# A minibinder for a Phytophthora Cns1/TTC4 wheel domain-containing protein

Target sequence: MEDTSGLRRELQQLSPAQLRELLSASGHGQLLREEKAEEKADVDAQLMAAVKDEGNAFFRQGRMKDAVTAYSRCIAIDPNNAVCLSNRAAAYLKLKQFDLAVADCSEAIEVAPTIKPFMRRAAAYIALREFGRAVDDLIAALEFEPRNKECRAKLQGAVETAVDKAQWVNATPDAEVRYAGVRAAVVLSVQQV

Starting binder, 92 residues: MKEILKALKVLVKEIKEDVKKGNYNLALNSFFHYIIIFVLSNDDEEDKKVIKKFRKYYKKIEKTKDDKKKEKLFKEMIEFLEKQNKKLEKKL

Co-folded model of the target and the binder:
Amino acid sequence: MEDTSGLRRELQQLSPAQLRELLSASGHGQLLREEKAEEKADVDAQLMAAVKDEGNAFFRQGRMKDAVTAYSRCIAIDPNNAVCLSNRAAAYLKLKQFDLAVADCSEAIEVAPTIKPFMRRAAAYIALREFGRAVDDLIAALEFEPRNKECRAKLQGAVETAVDKAQWVNATPDAEVRYAGVRAAVVLSVQQV
Amino acid sequence: MKEILKALKVLVKEIKEDVKKGNYNLALNSFFHYIIIFVLSNDDEEDKKVIKKFRKYYKKIEKTKDDKKKEKLFKEMIEFLEKQNKKLEKKL
Repeated sequence: MEDTSGLRRELQQLSPAQLRELLSASGHGQLLREEKAEEKADVDAQLMAAVKDEGNAFFRQGRMKDAVTAYSRCIAIDPNNAVCLSNRAAAYLKLKQFDLAVADCSEAIEVAPTIKPFMRRAAAYIALREFGRAVDDLIAALEFEPRNKECRAKLQGAVETAVDKAQWVNATPDAEVRYAGVRAAVVLSVQQV
Repeated sequence: MKEILKALKVLVKEIKEDVKKGNYNLALNSFFHYIIIFVLSNDDEEDKKVIKKFRKYYKKIEKTKDDKKKEKLFKEMIEFLEKQNKKLEKKL
């Protein structure tokens, strides 16, 4: 029985390109096909982790364009990486590219709904003055963390603005009569907080 | 809190009337207002399940096109809202 442990260790020391060249040249095409599949998955996972960490570092430094580029590389490797989608949306928010932030948050929510993409999409909707949609997203965020103070503060602000501008999701002919009672209750709710 | 509970009771009454008249969009809008007032008035961790159930009913009713199925969902939701109003009343 041949000992292949030494060969495996030697192959693991080579770069992916060096390994492919060596295995192709030596007639180990079957092994190359198997190692190439495992190598690609490992390289993709290592690349995603590295570019995500790089994006986070750029974000902390205030380098939002660089953060977007890094998160975009992660998303190119795995388009369903909800964390990188949500992080890129946060960078887009800082760049005031609100439509792009909405798109990334929407994709992140479809893949894996969590509090952060709802909060971030709400922030984009507030900036776009779509307060009804922001309120819906903030309520969705509170399903995850009912006591989240930042979320509640943003909800209160969005509701106050929507009430002042009479921006409700479904306006009807009778809306103004009913609005007075609801408006008073909303004002009382905000004042108690 | 008494003014808030009064508004929540009025909203449930309006929802019932609108469902009876077939004004489902008005009813759904009143339900959205109920949710807003409830959430702003209550920050209890136990309300996590209540908020989830509010959103579940809202989404189901919004997606349903058949009026009989929509009316059934509204009746279930109204019972749930009345239960929440009774809980708030007991806290007073």

The target was a Cns1/TTC4 wheel domain-containing protein from Phytophthora, possibly just one domain of it. Its binding site was mostly helical, with nonpolar residues such as Val135, Ile139, Leu155 and Val182 alongside the charged Asp136, Glu143, Arg152 and Arg178. Three binder helices and a short loop lay against it. Below, residues numbered above 100 belong to the target and all others to the binder.

Every structure and binding effect described here was computed, and none was measured. Each mutant was built from the working design, the best so far, and compared with it.

## Helix 2 and its neighbours

Against the target, the mutant with His33→Val and Asp43→Met was predicted to perform worse than the starting design. His33, on helix 2, had rested against Trp168 and Val182, while Asp43, in the loop, had touched Arg152 and made a backbone hydrogen bond to Arg147. No reliable pose emerged, so the cause was unclear, and both swaps were dropped.

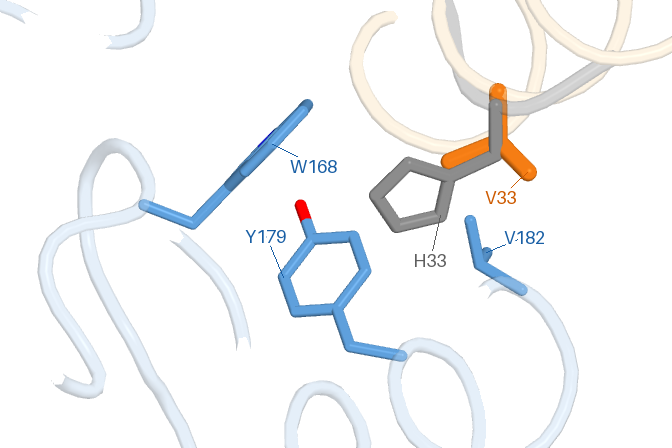
His33→Val with target Trp168, Tyr179 and Val182, showing the old side chain in gray, the new one in orange and target residues in blue. Each close-up shows one of several predicted models, with close polar atoms joined by dashes; a bond that most other predictions lack is treated as absent in the text.

Asp43→Glu with Lys52→Arg appeared, in the model, to leave binding about the same. Glu43 kept the aspartate's charge and contacts. On helix 3, Arg52 added a salt bridge to Glu143, which the lysine had only leaned against, while Ile36 traded Val159 for Val169. The extra bridge brought no net gain, and neither swap was kept.

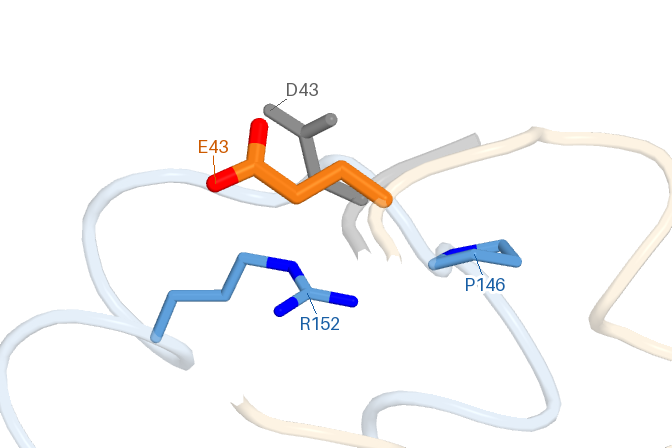
Asp43→Glu with target Pro146 and Arg152.

Where Lys48→Glu and Tyr58→Ser were made on helix 3, predicted affinity fell steeply. Lys48 had lain against Phe144 and Pro146, whereas Tyr58 had only grazed Asn170. The mutant could not be placed with confidence and was discarded. An acid near Glu143 may have been unwelcome, though losing the tyrosine could also have mattered.

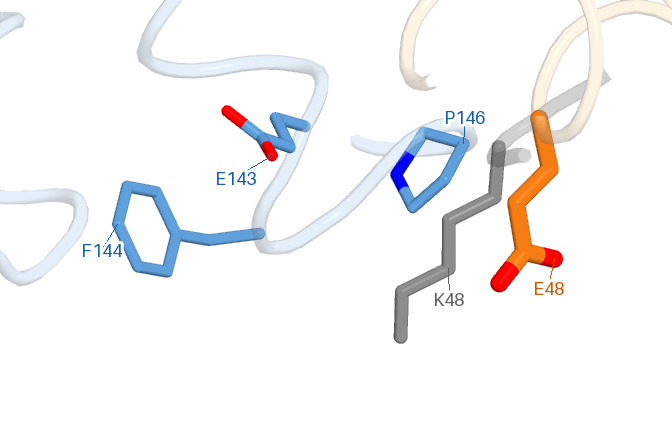
Lys48→Glu with target Glu143, Phe144 and Pro146.

The form with Ala7→Phe and Phe32→Arg was predicted to grip the target more tightly. On helix 1, Ala7 had scarcely reached Ala185, but the ring covered Gly181, Val182 and Ala185. Phe32 had sat against Val135, Asp136 and Val169; arginine instead formed a salt bridge with Asp136 and a hydrogen bond to the Gly132 backbone. Giving that acid a charged partner plausibly helped, although the two swaps could not be separated. This became the working design.

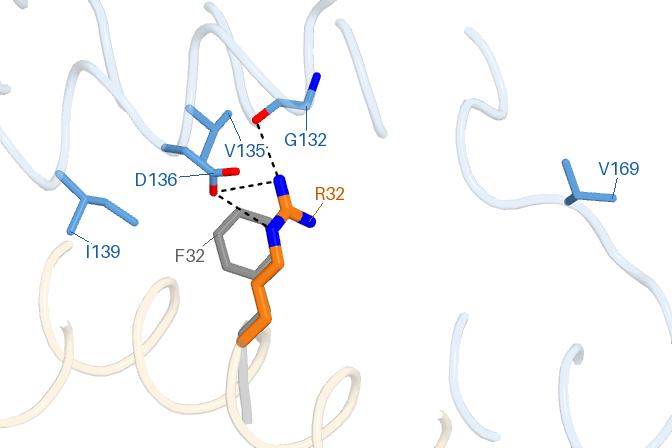
Phe32→Arg with target Gly132, Val135, Asp136, Ile139 and Val169.

## Around Arg178 and Arg152

For Glu14→Phe with Lys48→Gln, the computed verdict was a badly impaired binder. Glu14, on helix 1, had brushed Arg178, and Lys48 had met Phe144 and Pro146. Without a dependable pose, no new contacts could be read. This mutant, also set aside, shared the loss of Lys48 with an earlier setback, which hinted that the lysine mattered.

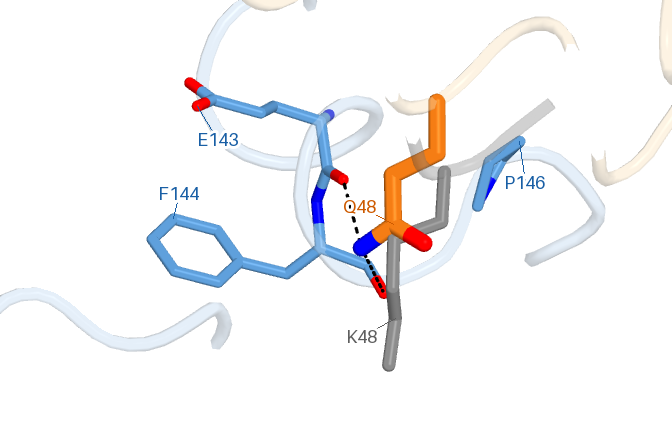
Lys48→Gln with target Glu143, Phe144 and Pro146.

In the mutant with Asn42→Leu and Lys52→Arg, the predicted hold on the target was far weaker. The loop residue Asn42 had made a backbone hydrogen bond to Arg152, which leucine hardly reached, and Asp43 lost its Arg152 contact too. Arg52 again bridged to Glu143. Since that swap had been tolerated before, the leucine was the likelier cause, perhaps by reshaping the loop. Neither was retained.

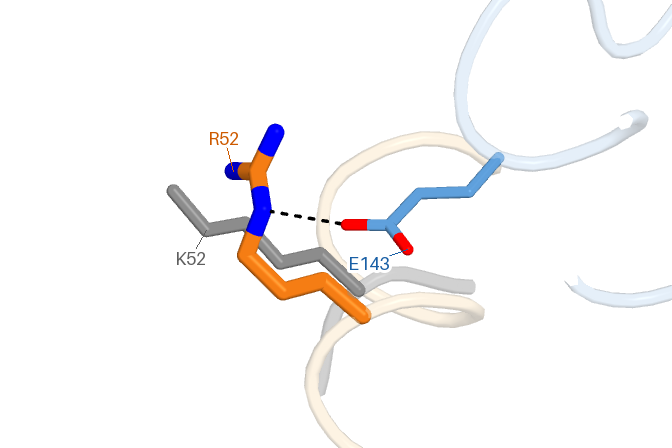
Lys52→Arg with target Glu143.

Against the target, Asp18→Phe with Leu40→Gln performed much worse than the working design in the prediction. Asp18, on helix 1, had formed a salt bridge with Arg178. Leu40, on helix 2, had nestled against Leu155, Gln156 and Val186, its backbone bonded to Arg152. No credible pose remained, and the pair was dropped. Removing a charge pair or putting an amide among nonpolar residues could each have been costly.

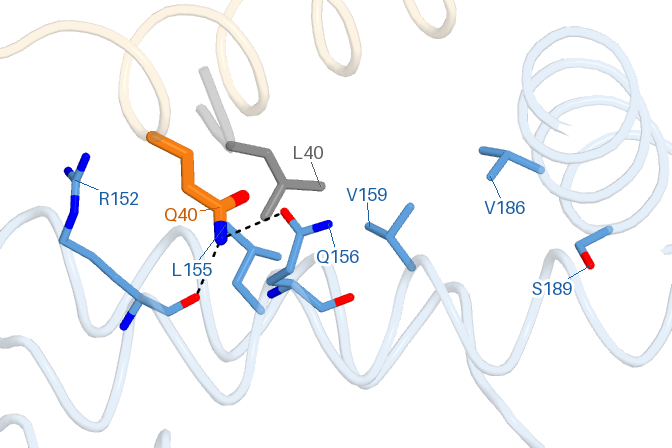
Leu40→Gln with target Arg152, Leu155, Gln156, Val159, Val186 and Ser189.

## The acidic patch and the nonpolar surface

Arg32→Asn with Arg55→Leu appeared to impair predicted binding severely. Arg32 had engaged Asp136 and Gly132, while Arg55, on helix 3, had stretched over Ile139 and Ala140 to a salt bridge with Glu143. The model found no convincing pose. Both replacements were shorter and neutral, presumably leaving the acids less well partnered, so the arginines stayed.

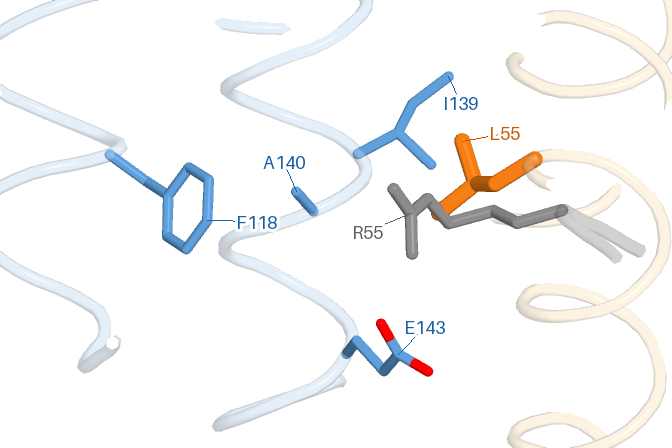
Arg55→Leu with target Phe118, Ile139, Ala140 and Glu143.

Where Phe7→Ile and Arg55→Met were made, modelled affinity dropped sharply. The Phe7 ring had covered Gly181, Val182 and Ala185, and Arg55 had paired with Glu143. Methionine offers much of arginine's length without its charge, so this result was consistent with a need for that bridge. However, the pose was uncertain and Ile7 could have contributed. Both swaps were abandoned.

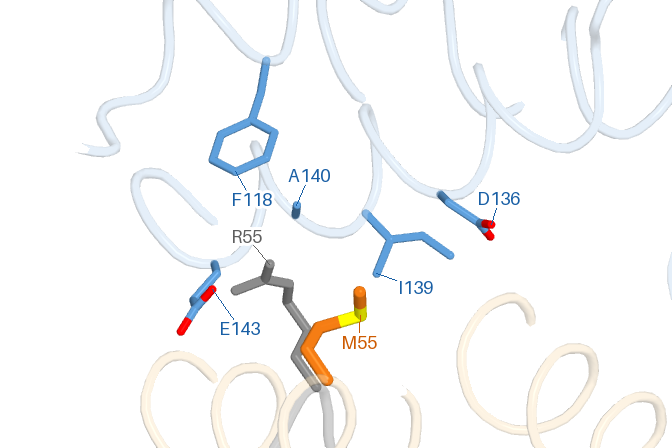
Arg55→Met with target Phe118, Asp136, Ile139, Ala140 and Glu143.

The form with Ile4→Thr and Leu40→Phe was predicted to grip far less tightly. Ile4, on helix 1, had touched Ser189 and Gln192, and Leu40 had fitted among Leu155, Gln156 and Val186. This mutant also lacked a trustworthy pose and went no further. Together with the glutamine result, it suggested that position 40 needed leucine's shape as well as its nonpolar character, though neither test was isolated.

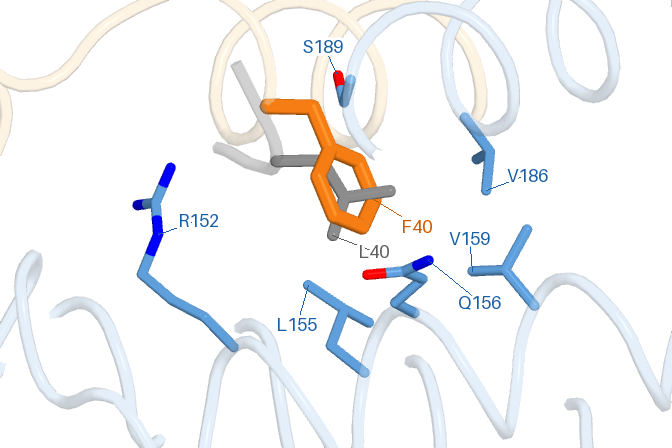
Leu40→Phe with target Arg152, Leu155, Gln156, Val159, Val186 and Ser189.

Leu26→Trp with Lys52→Asn was judged, by computation, a greatly impaired binder. On helix 2, Leu26 had only skimmed Arg178, whereas tryptophan lay against both Ala175 and Arg178. Asn52 kept the Glu143 contact and added a hydrogen bond. Elsewhere, Ile51 lost Leu142 and Asp43 shifted from Arg152 toward Arg147. The contacts did not explain so large a decline, though a positive charge had been removed beside Glu143. The working design stood.

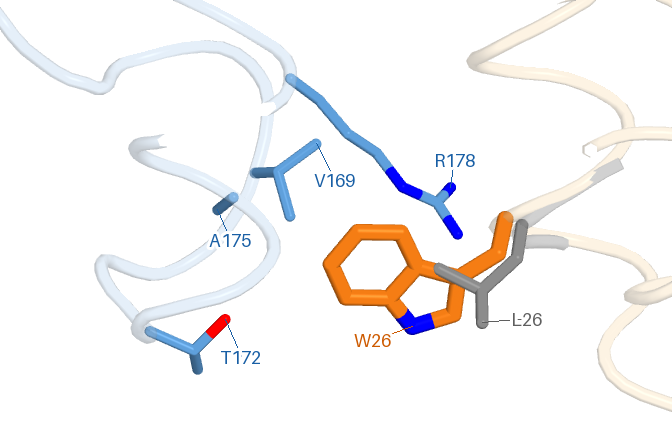
Leu26→Trp with target Val169, Thr172, Ala175 and Arg178.

In the mutant with Phe7→Lys and Val39→Pro, the hold was expected to be much weaker. Phe7 had rested on the Gly181 patch, and the backbone of Val39, on helix 2, had hydrogen-bonded to Arg152. No pose could be trusted, and the pair was rejected. Proline lacks the amide hydrogen that a helix needs and may have distorted this segment, so little could be concluded about Lys7.

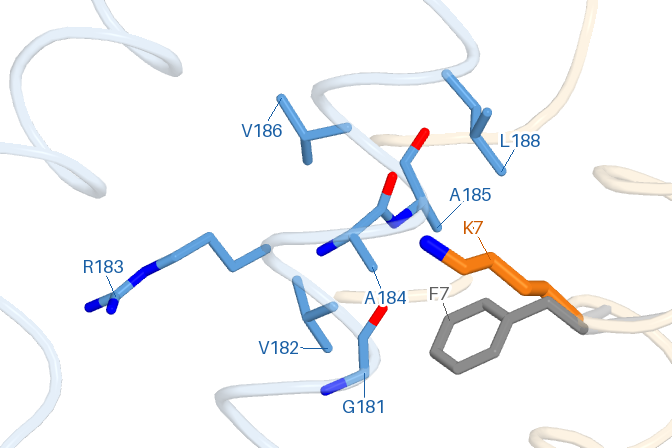
Phe7→Lys, laid onto the earlier design's pose, with target residues Gly181 to Val186 and Leu188.

## Helix 1 and the rim of the site

Against the target, Met1→Arg with Lys48→Trp was predicted to fare worse than the working design. Arg1 lost the backbone hydrogen bond that Met1 had made to Gln192. Trp48 kept Pro146 but exchanged Phe144 for Leu142 and Glu143. Meanwhile Ile35 left Ile139, and both Leu40 and Asp43 lost their links to Arg152. The bulky ring may have nudged the binder out of place. Neither swap was carried forward.

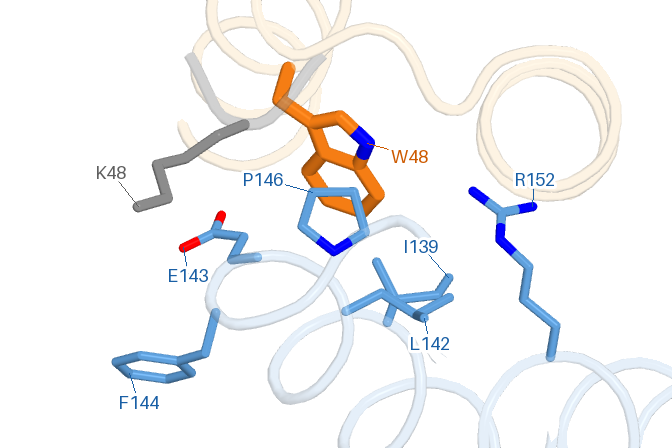
Lys48→Trp with target Ile139, Leu142, Glu143, Phe144, Pro146 and Arg152.

Glu14→Asp with Ile37→Val appeared to have essentially no effect on computed binding. Asp14 brushed Arg178 as the glutamate had, and Val37, on helix 2, still met Ala185. Each swap removed one carbon while preserving the chemistry, which probably explained the tolerance. The working design was unchanged.

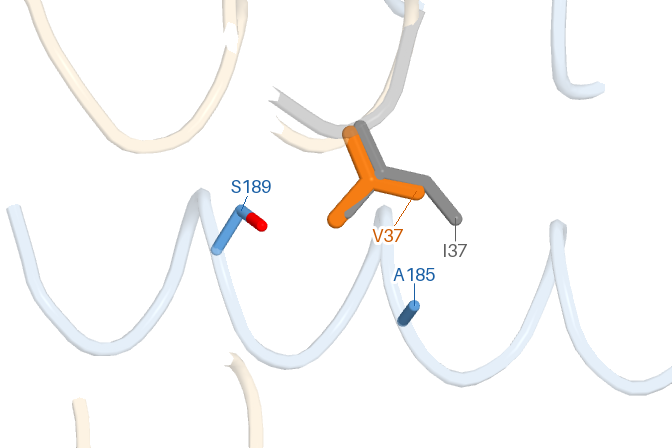
Ile37→Val with target Ala185 and Ser189.

Where Leu11→Lys and Lys52→Arg were made, predicted affinity climbed. Leu11, on helix 1, had no stable target contact in the working design, and lysine reached lightly toward Arg178 and Val182. Arg52 formed its salt bridge with Glu143, Lys48 gained a hydrogen bond to the Phe144 backbone, and Asp43 moved from Arg152 to Arg147. Arg52 had not brought a gain in its other pairings, so the benefit may have depended on Lys11 or on the combination. Both entered the working design.

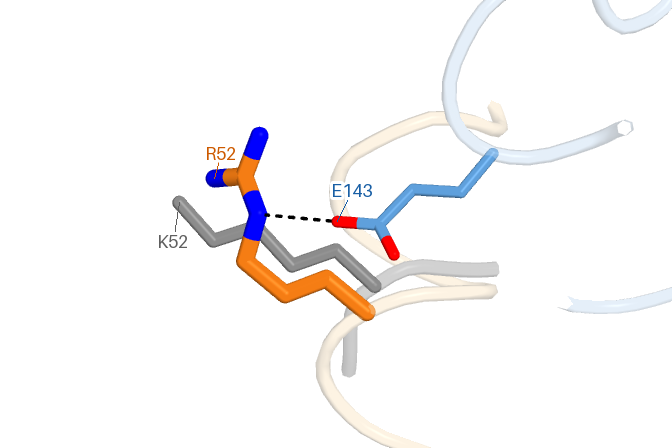
Lys52→Arg with target Glu143.

The form with Phe7→Asp and Ser41→Thr was predicted to grip about as tightly as before. Asp7 retained only Gly181 of the ring's partners, and position 41, on helix 2, shifted from Ser189 to Ala185. Ile37 picked up Gly181 and Val182, and Lys11 bonded to the Arg178 backbone, possibly compensating. The ring was thus dispensable in this setting, but neither swap was adopted.

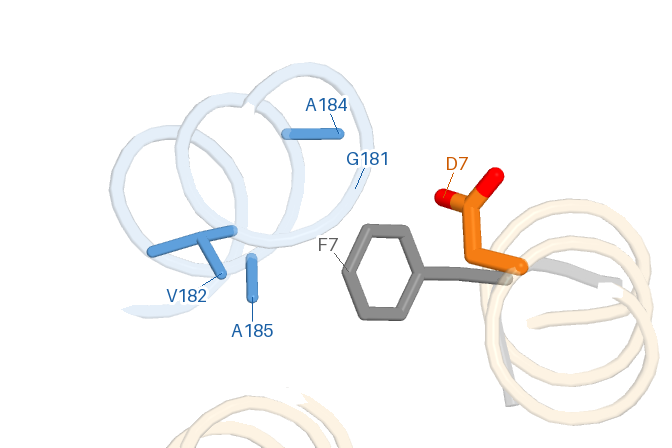
Phe7→Asp with target Gly181, Val182, Ala184 and Ala185.

For Phe38→Trp with Asp43→Arg, the predicted verdict was an improved binder. Neither ring at position 38, on helix 2, made lasting contact with the target. Arg43 kept the backbone hydrogen bond to Arg147 and, in place of resting on Arg147 and Val193, lay against Arg152 despite their like charges. Ile4 moved onto Ala185, and Phe7 traded Val182 for Ala180 and Ala184. These contacts did not clearly explain the gain, which may have come from the binder settling differently. Both swaps were kept.

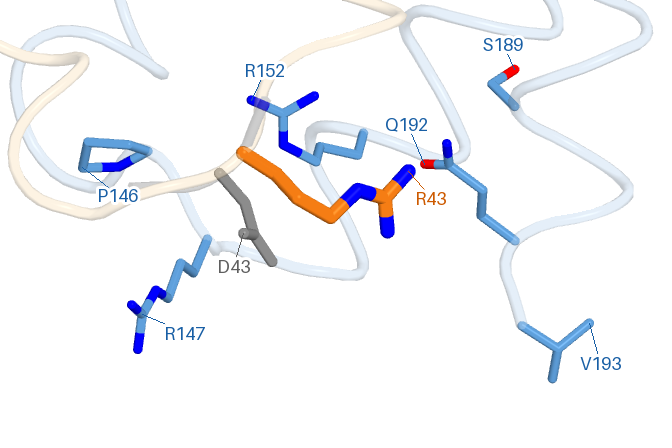
Asp43→Arg with target Pro146, Arg147, Arg152, Ser189, Gln192 and Val193.

## The whole interface

That mutant was the best overall, with a confidently modelled interface and far better predicted binding than the start. It carried Ala7→Phe, Leu11→Lys, Phe32→Arg, Phe38→Trp, Asp43→Arg and Lys52→Arg.

Final sequence: MKEILKFLKVKVKEIKEDVKKGNYNLALNSFRHYIIIWVLSNRDEEDKKVIRKFRKYYKKIEKTKDDKKKEKLFKEMIEFLEKQNKKLEKKL

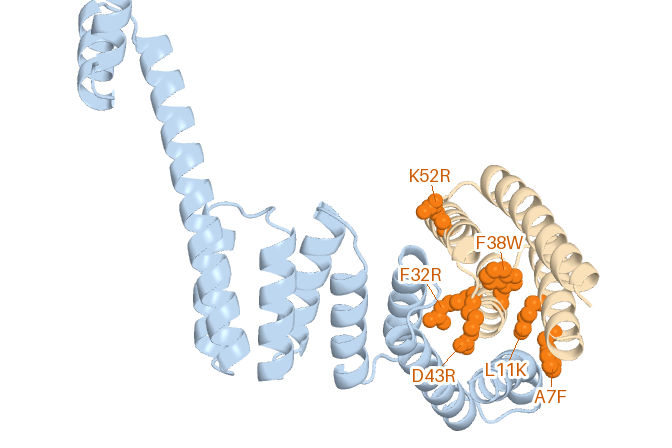
The final complex, with the target in pale blue, the binder in pale orange and side chains that differ from the start as orange spheres.

Because swaps came in pairs, lessons about single positions remained inferences. The predictions favored long, positive side chains facing the target's acids: Arg32 at Asp136, and Arg52 and Arg55 at Glu143, with Lys48 nearby at Pro146. They also favored an aliphatic centre, with Ile35 on Ile139, Ile36 on Val135 and Val159, Ile51 on Leu142, and Leu40 among Leu155, Ala185 and Val186. Ile4, Phe7, His33 and Ile37 covered the target helix around Val182 and Ala185, although position 7 could accept aspartate and position 37 valine.

Backbone hydrogen bonds from Val39 and Asn42 to Arg152, and from position 43 to Arg147, appeared to secure the loop, where position 43 tolerated either charge. The predictions argued against disturbing that segment with proline at 39 or leucine at 42, replacing Leu40 with a polar or aromatic residue, or stripping positive charge from positions 48, 52 and 55.